Client: A phenylalanine stands out in the loop near the start of my target, a RidA family protein from Hyphomicrobiales. I have a 94-residue helical minibinder directed at that site.

Target sequence: MPAGLPFSEGMRAGDLVFLSGQLGTLPGKLALNNKTAEDEFRQVMENVFSTLKANGLGARNVVKCLVMLADMKDWPAFNKIYLEYFDEPYPARSAFGASGLALNARVELEVIAMRSSE

Starting binder: SYYLSRADARNMIEAVRELMESVGSEEVREGLREVERLLEEAAEDSSPESLERVARGMSKAIKIASDPEEDAALFVLAQVYYQLLRDSSEEERQ

Predicted starting complex, target first:
Amino acid sequence: MPAGLPFSEGMRAGDLVFLSGQLGTLPGKLALNNKTAEDEFRQVMENVFSTLKANGLGARNVVKCLVMLADMKDWPAFNKIYLEYFDEPYPARSAFGASGLALNARVELEVIAMRSSE
Amino acid sequence: SYYLSRADARNMIEAVRELMESVGSEEVREGLREVERLLEEAAEDSSPESLERVARGMSKAIKIASDPEEDAALFVLAQVYYQLLRDSSEEERQ
């Protein structure tokens, strides 16, 4: 990745991979996929999994998720979509309400993954 | 190595122009105008040096921004840039 930005897309620390949080942006655009809340939640998951794939990783490599919601009332709706992307064993997870997210997003999702030596 | 396709550079330029229309700071807008120019250069020649110049241009705009919403949008712009970069070795494996 090119140097010069004040953050990284991801950082490796041994077998752990720390990935920057993702919003529900339309691929390659500075606009959210937000016609409905469901569209935006699904887009966040797609963006996170696209970043994982670009790093040679998948759902089974995710060990921690950090879920940031603009409104905690969205927790159940987000959770339904989130569960479509994982199987047992599920990653560790924190979730909370933030006072605001970039682009007035509904959700931001950050993941930590572990490269497998299986 | 990483590269930015012409189509992806065009998408990035559109995102930069959209942000330029919404920022209130002329200094940030001028910084974004420079980023646009650097993207045009990278579209013609996607070298490691040209890609780094784009990244440093965005970082300069981020450092200038004092409005929280402008700063946050510039960080998202930088994330979009990361999303559009392609690893040529990964492309061959696909």
């Amino acid at each position: 990745m090119p140097a010069g930005l004040p953050f990284s897309e991801g950082m490796r620390a041994g077998d752990l991979v720390f990935l920057s949080g993702q919003l529900g942006t339309l691929p390659g655009k500075l606009a959210l996929n937000n016609k409905t809340a469901e569209d935006e939640f699904r887009q966040v998951m797609e963006n996170v999994f696209s970043t994982l794939k670009a790093n040679g990783l998948g759902a089974r490599n995710v060990v921690k998720c950090l879920v940031m919601l603009a409104d905690m009332k969205d927790w159940p709706a987000f959770n339904k979509i989130y569960l479509e992307y994982f199987d047992e064993p599920y990653p560790a997870r924190s979730a909370f309400g933030a006072s605001g997210l970039a682009l007035n997003a509904r959700v931001e999702l950050e993941v930590i993954a572990m490269r497998s030596s299986e | 190595s990483y590269y930015l396709s012409r189509a992806d550079a065009r998408n990035m330029i559109e995102a930069v122009r959209e942000l330029m229309e919404s920022v209130g700071s002329e200094e940030v807008r001028e910084g974004l105008r420079e980023v646009e120019r650097l993207l045009e250069e990278a579209a013609e020649d996607s070298s490691p040096e040209s890609l780094e110049r784009v990244a440093r241009g965005m970082s300069k705009a981020i450092k200038i921004a004092s409005d929280p919403e402008e700063d946050a949008a510039l960080f998202v712009l930088a994330q979009v840039y990361y999303q559009l970069l392609r690893d040529s070795s990964e492309e061959e494996r696909q």

Consultant: That is the target's Phe7, and the site is mostly loops. The binder's helix 3 lies along target residues Pro2 to Pro6, helix 4 runs over Phe7 and Leu23, and helix 1 reaches Leu30. Every structure and outcome here is computed, and none is measured.

Client: How do the binder mutations N11M and S59G together affect affinity?

Consultant: Predicted affinity increases. In helix 1, Asn11 only grazes the target's Gly28, whereas Met11 packs against it. In helix 3, Gly59 gives up serine's hydrogen bond to the target's Gly4 backbone, and binder Leu51 slips off Pro2. Added nonpolar contact or extra room for the loop could explain the gain. Both mutations carry forward.

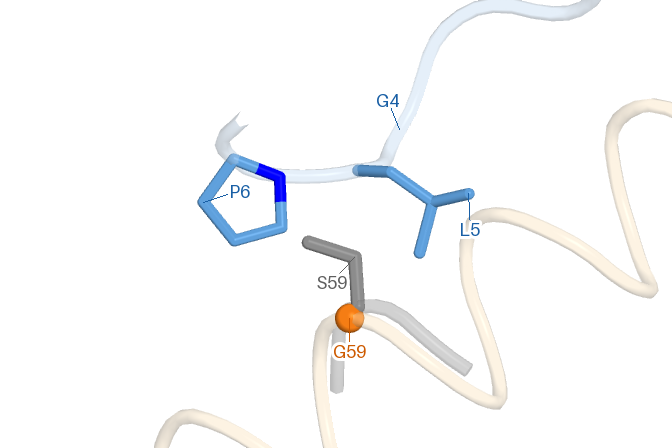
S59G beside target Gly4, Leu5 and Pro6, with the old side chain gray, the new one orange and target residues blue. Only one of the repeated predictions is pictured each time, with dashes for its possible hydrogen bonds; a bond that most other predictions lack is treated as absent in the text.

Client: Good or bad for binding: A15K with L85R?

Consultant: Very bad, by prediction, with no reliable binding arrangement. Ala15 in helix 1 skims the target's Leu30, and Leu85 in helix 4 rests on its Met1 and Pro2. Both mutations put long, charged side chains beside nonpolar ones, a likely mismatch.

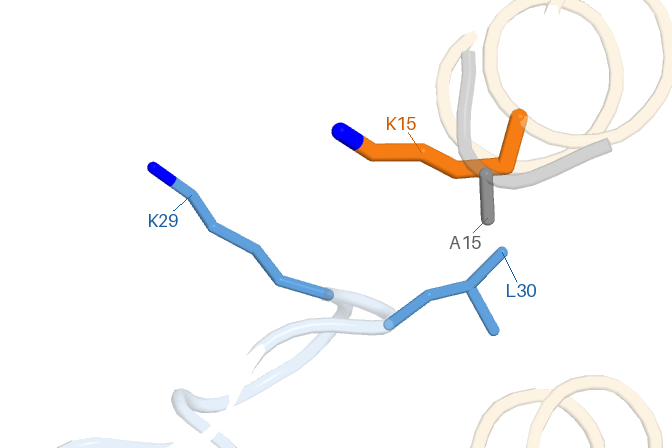
A15K near target Lys29 and Leu30.

Client: Is G59Q with Q79M an improvement or a regression over the best design so far?

Consultant: A large predicted regression, leaving the docking uncertain. Glutamine at 59 may crowd the target's Gly4 and Leu5. Methionine in helix 4 cannot make Gln79's hydrogen bond to the target's Gly21 backbone. This variant alone cannot say which matters.

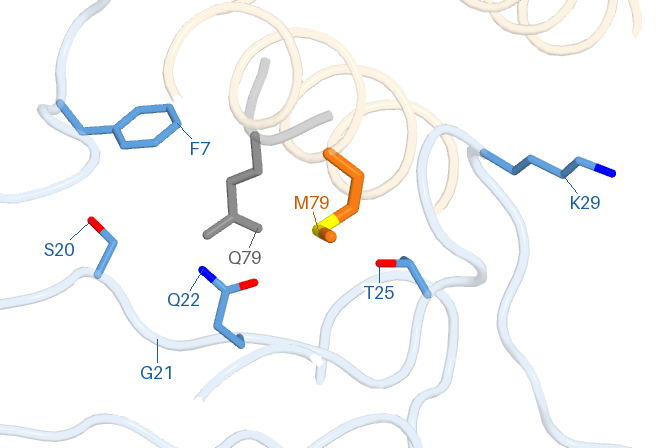
Q79M, overlaid on the earlier pose, near target Phe7, Ser20 and Gly21.

Client: Suppose someone swaps in E52D and L85V. Is that an upgrade?

Consultant: Yes, a predicted upgrade. In helix 3, the shorter Asp52 keeps glutamate's contact with the target's Ala3 and adds a hydrogen bond to its backbone. Val85 still covers the target's Met1 and Pro2, while binder Tyr81 and Tyr82 now reach Pro2, suggesting a snugger fit. Both mutations stay.

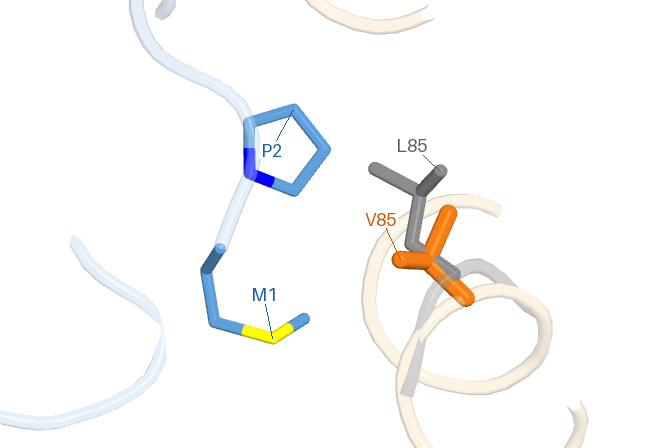
L85V beside target Met1 and Pro2.

Client: What is the effect of A15N, A78G, Q79M and Q83R?

Consultant: Modelled affinity rises. Asn15 hydrogen-bonds to the backbone of target Gly28 and Leu30, which alanine's side chain cannot do. In helix 4, Gly78 eases off the target's Leu5 and Phe7, Met79 trades the Gly21 hydrogen bond for packing across Phe7, Glu9 and Ser20, and Arg83 lies against Pro27, where glutamine only brushed Glu9.

Binder Leu51 regains Pro2, though Arg86 loses some packing on target Glu9 and Thr51. Credit is shared, and this becomes the best design so far. Methionine can evidently work at 79, which casts suspicion on G59Q in the earlier pair.

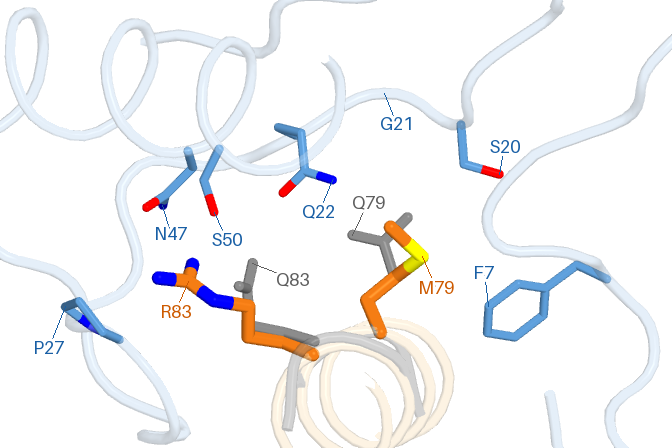
Q79M and Q83R among target Phe7, Ser20, Gly21 and Pro27.

Client: Are E14L and N15F good or bad for binding?

Consultant: Markedly bad in the prediction, which finds no convincing complex. Glu14 in helix 1 has no lasting target contact to lose. The likelier cause is Phe15, a bulky ring unable to replace asparagine's hydrogen bonds to the target backbone.

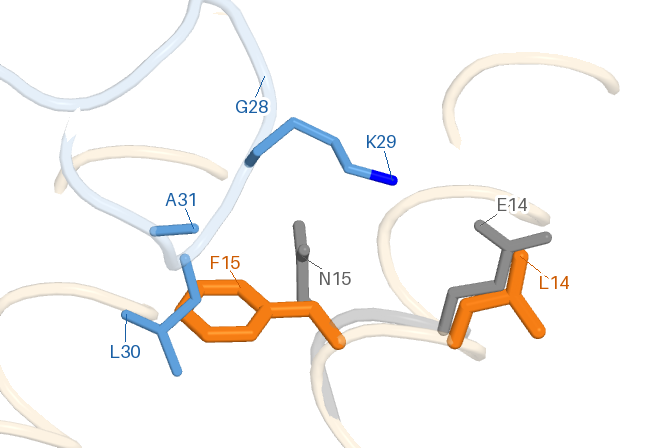
N15F and E14L, overlaid on the earlier pose, near target Gly28, Lys29 and Leu30.

Client: Do N15E, A73T, L77Y and G78F make an improvement or a regression?

Consultant: A steep predicted regression, without a dependable pose. Glutamate at 15 cannot donate hydrogen bonds as asparagine does. The helix 4 mutations all add bulk: at 73 near the target's Leu30 and Leu103, at 77 against Leu30, and at 78 by Leu5 and Phe7. Crowding is plausible, but no single cause is isolated.

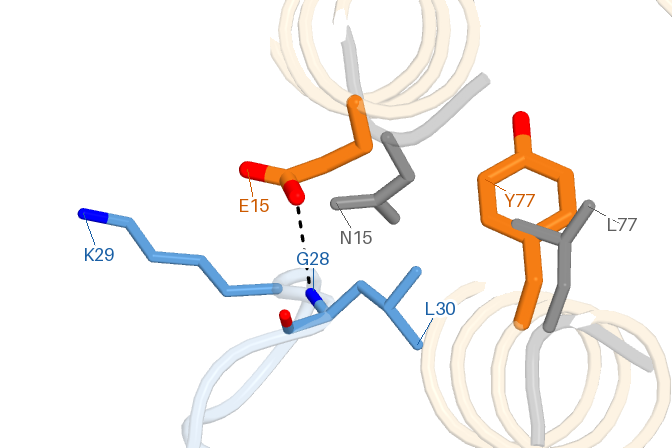
N15E and L77Y near target Gly28, Lys29 and Leu30.

Client: Would L77P with L84D be an upgrade?

Consultant: No, a major predicted downgrade, with no settled placement. Leu77 packs against the target's Leu30 and Leu84 against its Gly28. Proline probably distorts helix 4, which carries most of the interface, while aspartate replaces a nonpolar contact with a charge.

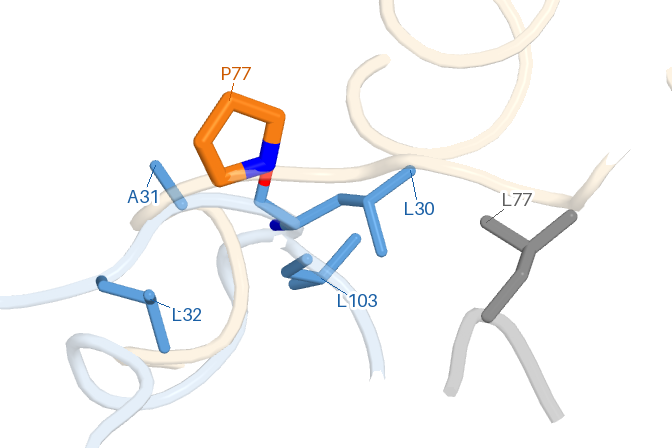
L77P, overlaid on the earlier pose, near target Leu30, Leu32 and Leu103.

Client: How does affinity respond to E18Y and L84S?

Consultant: There is no discernible predicted effect. Tyr18 in helix 1 merely brushes the target's Leu30, as glutamate does. Ser84 gives up most of leucine's contact with target Gly28, while binder Arg83 gains a hydrogen bond to target Ser50. Leu84 may be dispensable, or the changes may offset each other. Neither mutation is kept.

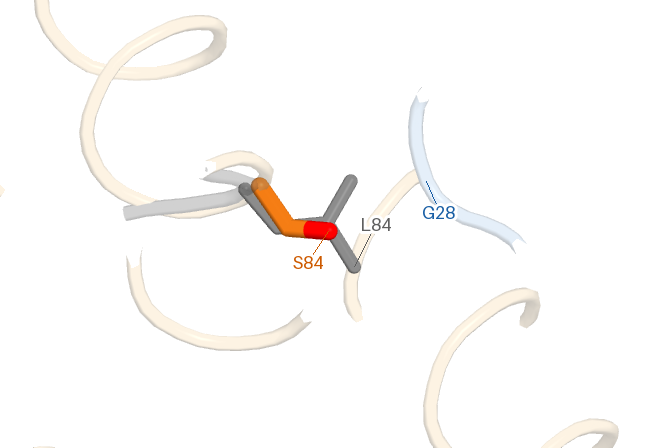
L84S beside target Gly28.

Client: Good or bad: A55W with G59A?

Consultant: Very bad for predicted binding. In helix 3, Ala55 sits against the target's Pro2 and Gly4. Trp55 hydrogen-bonds to the Pro2 and Ala3 backbone and reaches Leu5, and Ala59 presses closer to Gly4 and Leu5 than glycine does. However, binder Leu51 loses Pro2 and Asp52 loses Ala3 entirely. The added bulk seems to displace the loop, so new contacts need not mean a better fit.

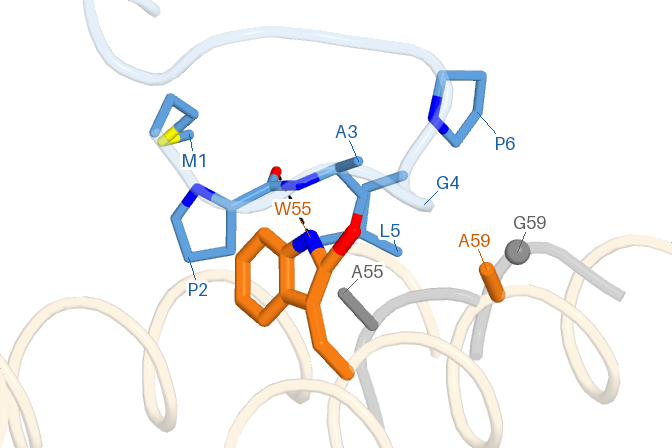
A55W and G59A along target Pro2, Ala3, Gly4 and Leu5.

Client: Is the variant with A55T and V76I an improvement or a regression?

Consultant: A predicted regression. Thr55 adds contact with the target's Leu5 and a hydrogen bond to its Ala3 backbone. In helix 4, Ile76 keeps valine's contacts with target Leu23, Leu30 and Leu103 and adds Ala102. Binder Tyr82 also gains a bond to the Pro2 backbone. Yet Asp52 loses its packing on Ala3, Arg83 leaves Pro27, and Arg86 loses its hydrogen bond to target Thr51. The larger side chains may nudge the binder out of position.

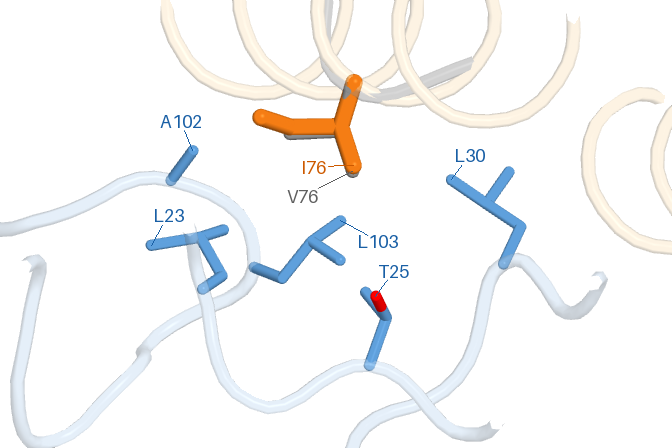
V76I among target Leu23, Leu30, Ala102 and Leu103.

Client: Suppose N15P and Y82W go in. Is that an upgrade?

Consultant: No, a severe predicted downgrade, with no trustworthy docking. Proline removes Asn15's hydrogen bonds and may bend helix 1. In helix 4, Tyr82 nestles among the target's Met1, Pro2, Leu5, Phe7, Ser8 and Glu9 and hydrogen-bonds to the Phe7 backbone. Tryptophan may not fit there, though either mutation could be responsible.

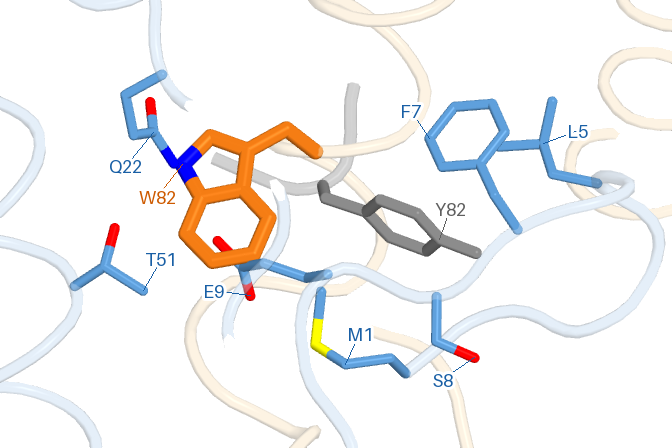
Y82W, overlaid on the earlier pose, near target Met1, Leu5, Phe7 and Glu9.

Client: What do L19K and R86E do to affinity?

Consultant: Predicted affinity drops sharply, and the pose becomes uncertain. Leu19 in helix 1 packs against the target's Leu30, a poor partner for lysine's charge. Arg86 in helix 4 forms a salt bridge with target Glu9, hydrogen-bonds to Thr51 and touches Met1 and Ala54. Glutamate would be expected to repel Glu9 instead.

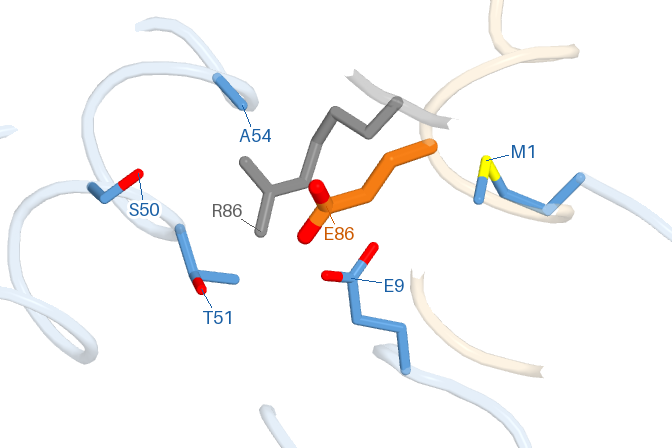
R86E, overlaid on the earlier pose, near target Glu9, Thr51 and Ala54.

Client: Is V80L with Y82F good or bad for binding?

Consultant: Bad, as modelled. Leu80 in helix 4 meets the target's Gly28 and Lys29, as valine does. Phe82 keeps tyrosine's packing but lacks the hydroxyl that bonds to the target's Phe7 backbone. Binder Phe75 and Leu77 lose Pro6 and Leu30 respectively, and Arg83 trades Pro27 for hydrogen bonds to target Gln22 and Thr25. The missing hydroxyl is a reasonable suspect, but so is leucine's bulk.

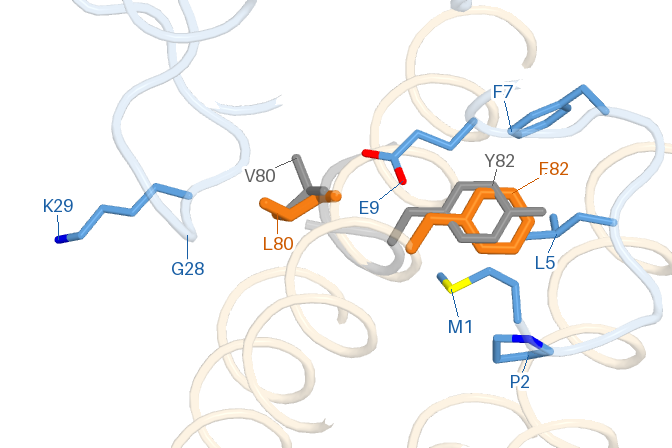
Y82F and V80L near target Leu5, Phe7, Gly28 and Lys29.

Client: Improvement or regression: D52S, A55F, R56H and V85A?

Consultant: A large computed regression. Ser52 lets go of the target's Ala3, and Ala85 of its Met1 and Pro2. Phe55 keeps Pro2 but exchanges Gly4 for Leu5, while neighbouring His56 sits closer to Ala3 and Gly4 than arginine does. Binder Tyr2, Leu51 and Met58 also lose their target contacts. The grip on the target's N terminus appears to loosen, and a new bond from Arg83 to target Gln22 does not compensate.

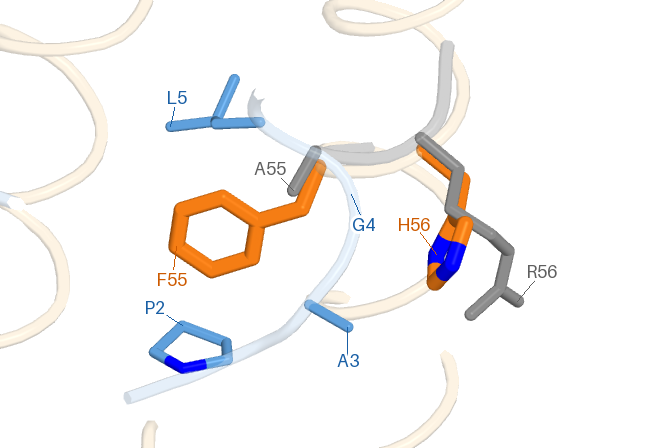
A55F and R56H along target Pro2, Ala3, Gly4 and Leu5.

Client: Would swapping in D52E and R83A be an upgrade?

Consultant: No, a heavy predicted downgrade, with no credible complex. The longer glutamate may forfeit Asp52's hydrogen bond to the target's Ala3, and alanine is probably too short to reach Pro27 as Arg83 does. Earlier designs dock with Glu52, so I suspect R83A or the combination.

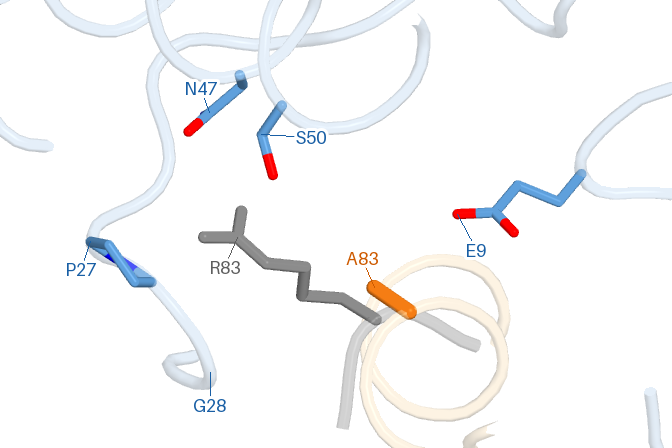
R83A, overlaid on the earlier pose, near target Pro27, Asn47 and Ser50.

Client: What is the effect of L19F, A72D, L77F and R86K?

Consultant: Modelled affinity falls steeply, and no clear pose emerges. Leu19 and Leu77 both contact the target's Leu30, where aromatic rings may be too bulky. Asp72 puts a charge in helix 4 where alanine meets the target's Ala102. Lys86 stays positive but lacks arginine's broad hydrogen-bonding group. Any of these could contribute.

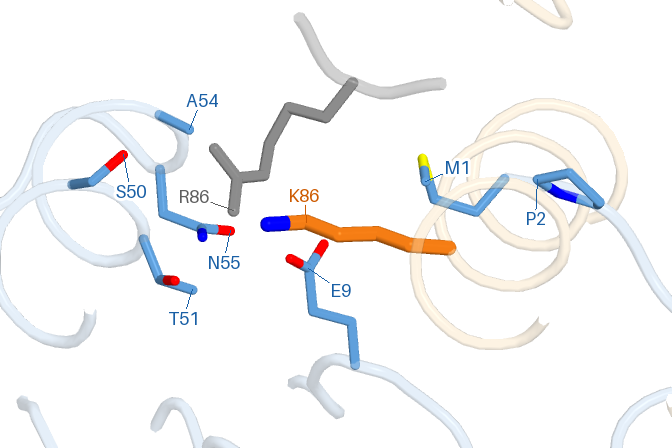
R86K, overlaid on the earlier pose, near target Glu9, Ser50 and Thr51.

Client: Good or bad for binding: L84A with R86K?

Consultant: Bad, according to the prediction. Ala84 loses the target's Gly28, and Lys86 holds none of arginine's contacts, including the Glu9 salt bridge and Thr51 hydrogen bond. Binder Arg83 also leaves Pro27. Since the variant with Ser84 performs on par, R86K is the likelier cause, suggesting that positive charge alone is insufficient.

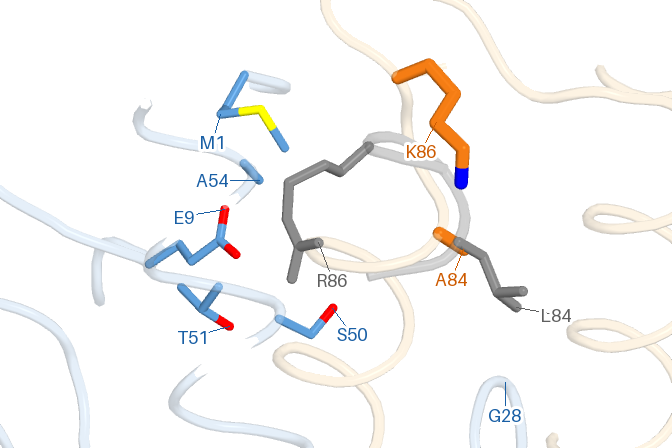
R86K and L84A near target Glu9, Gly28 and Thr51.

Client: Which design is best overall?

Consultant: The one carrying N11M, A15N, E52D, S59G, A78G, Q79M, Q83R and L85V. Its predicted binding is far better than the starting design's, and its modelled interface is confident.

Final binder: SYYLSRADARMMIENVRELMESVGSEEVREGLREVERLLEEAAEDSSPESLDRVARGMGKAIKIASDPEEDAALFVLGMVYYRLVRDSSEEERQ

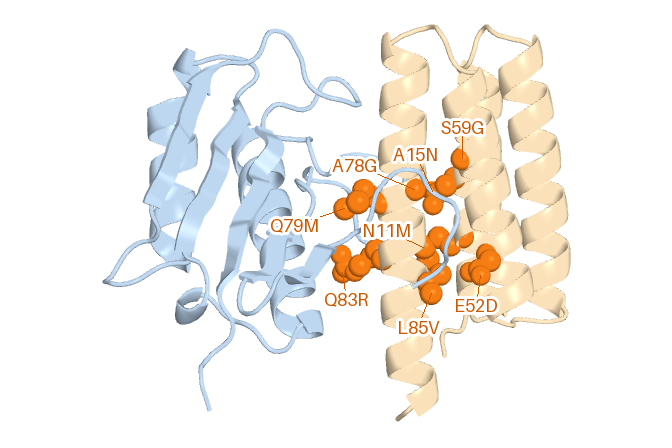
The whole final complex, with the target pale blue, the binder pale orange and side chains that differ from the start as orange spheres.

Client: So what does this target want from a binder?

Consultant: Most positions are judged only in combination, but the predictions favor a close fit against the target's loops, with hydrogen bonds to their exposed backbone. Helix 4 carries the interface. Around the target's Phe7, the favored binder residues are Phe75, Met79 and Tyr82 with its hydroxyl. Arg86 pairs with target Glu9 and Thr51, Arg83 lies against Pro27, and Val85 covers Met1 and Pro2.

Around the target's Leu30, the predictions favor medium-sized nonpolar side chains at binder positions 19, 76 and 77, with Asn15 bonding to the backbone and Met11 and Val80 against Gly28 and Lys29. Along the target's N-terminal loop, they favor Asp52 for its backbone hydrogen bond and small residues at 55, 59 and 78. Binder positions 18 and 84 look more forgiving.

They disfavor extra bulk against that N-terminal loop, charges on the nonpolar patches, prolines within the contacting helices, and new contacts gained at the expense of established ones.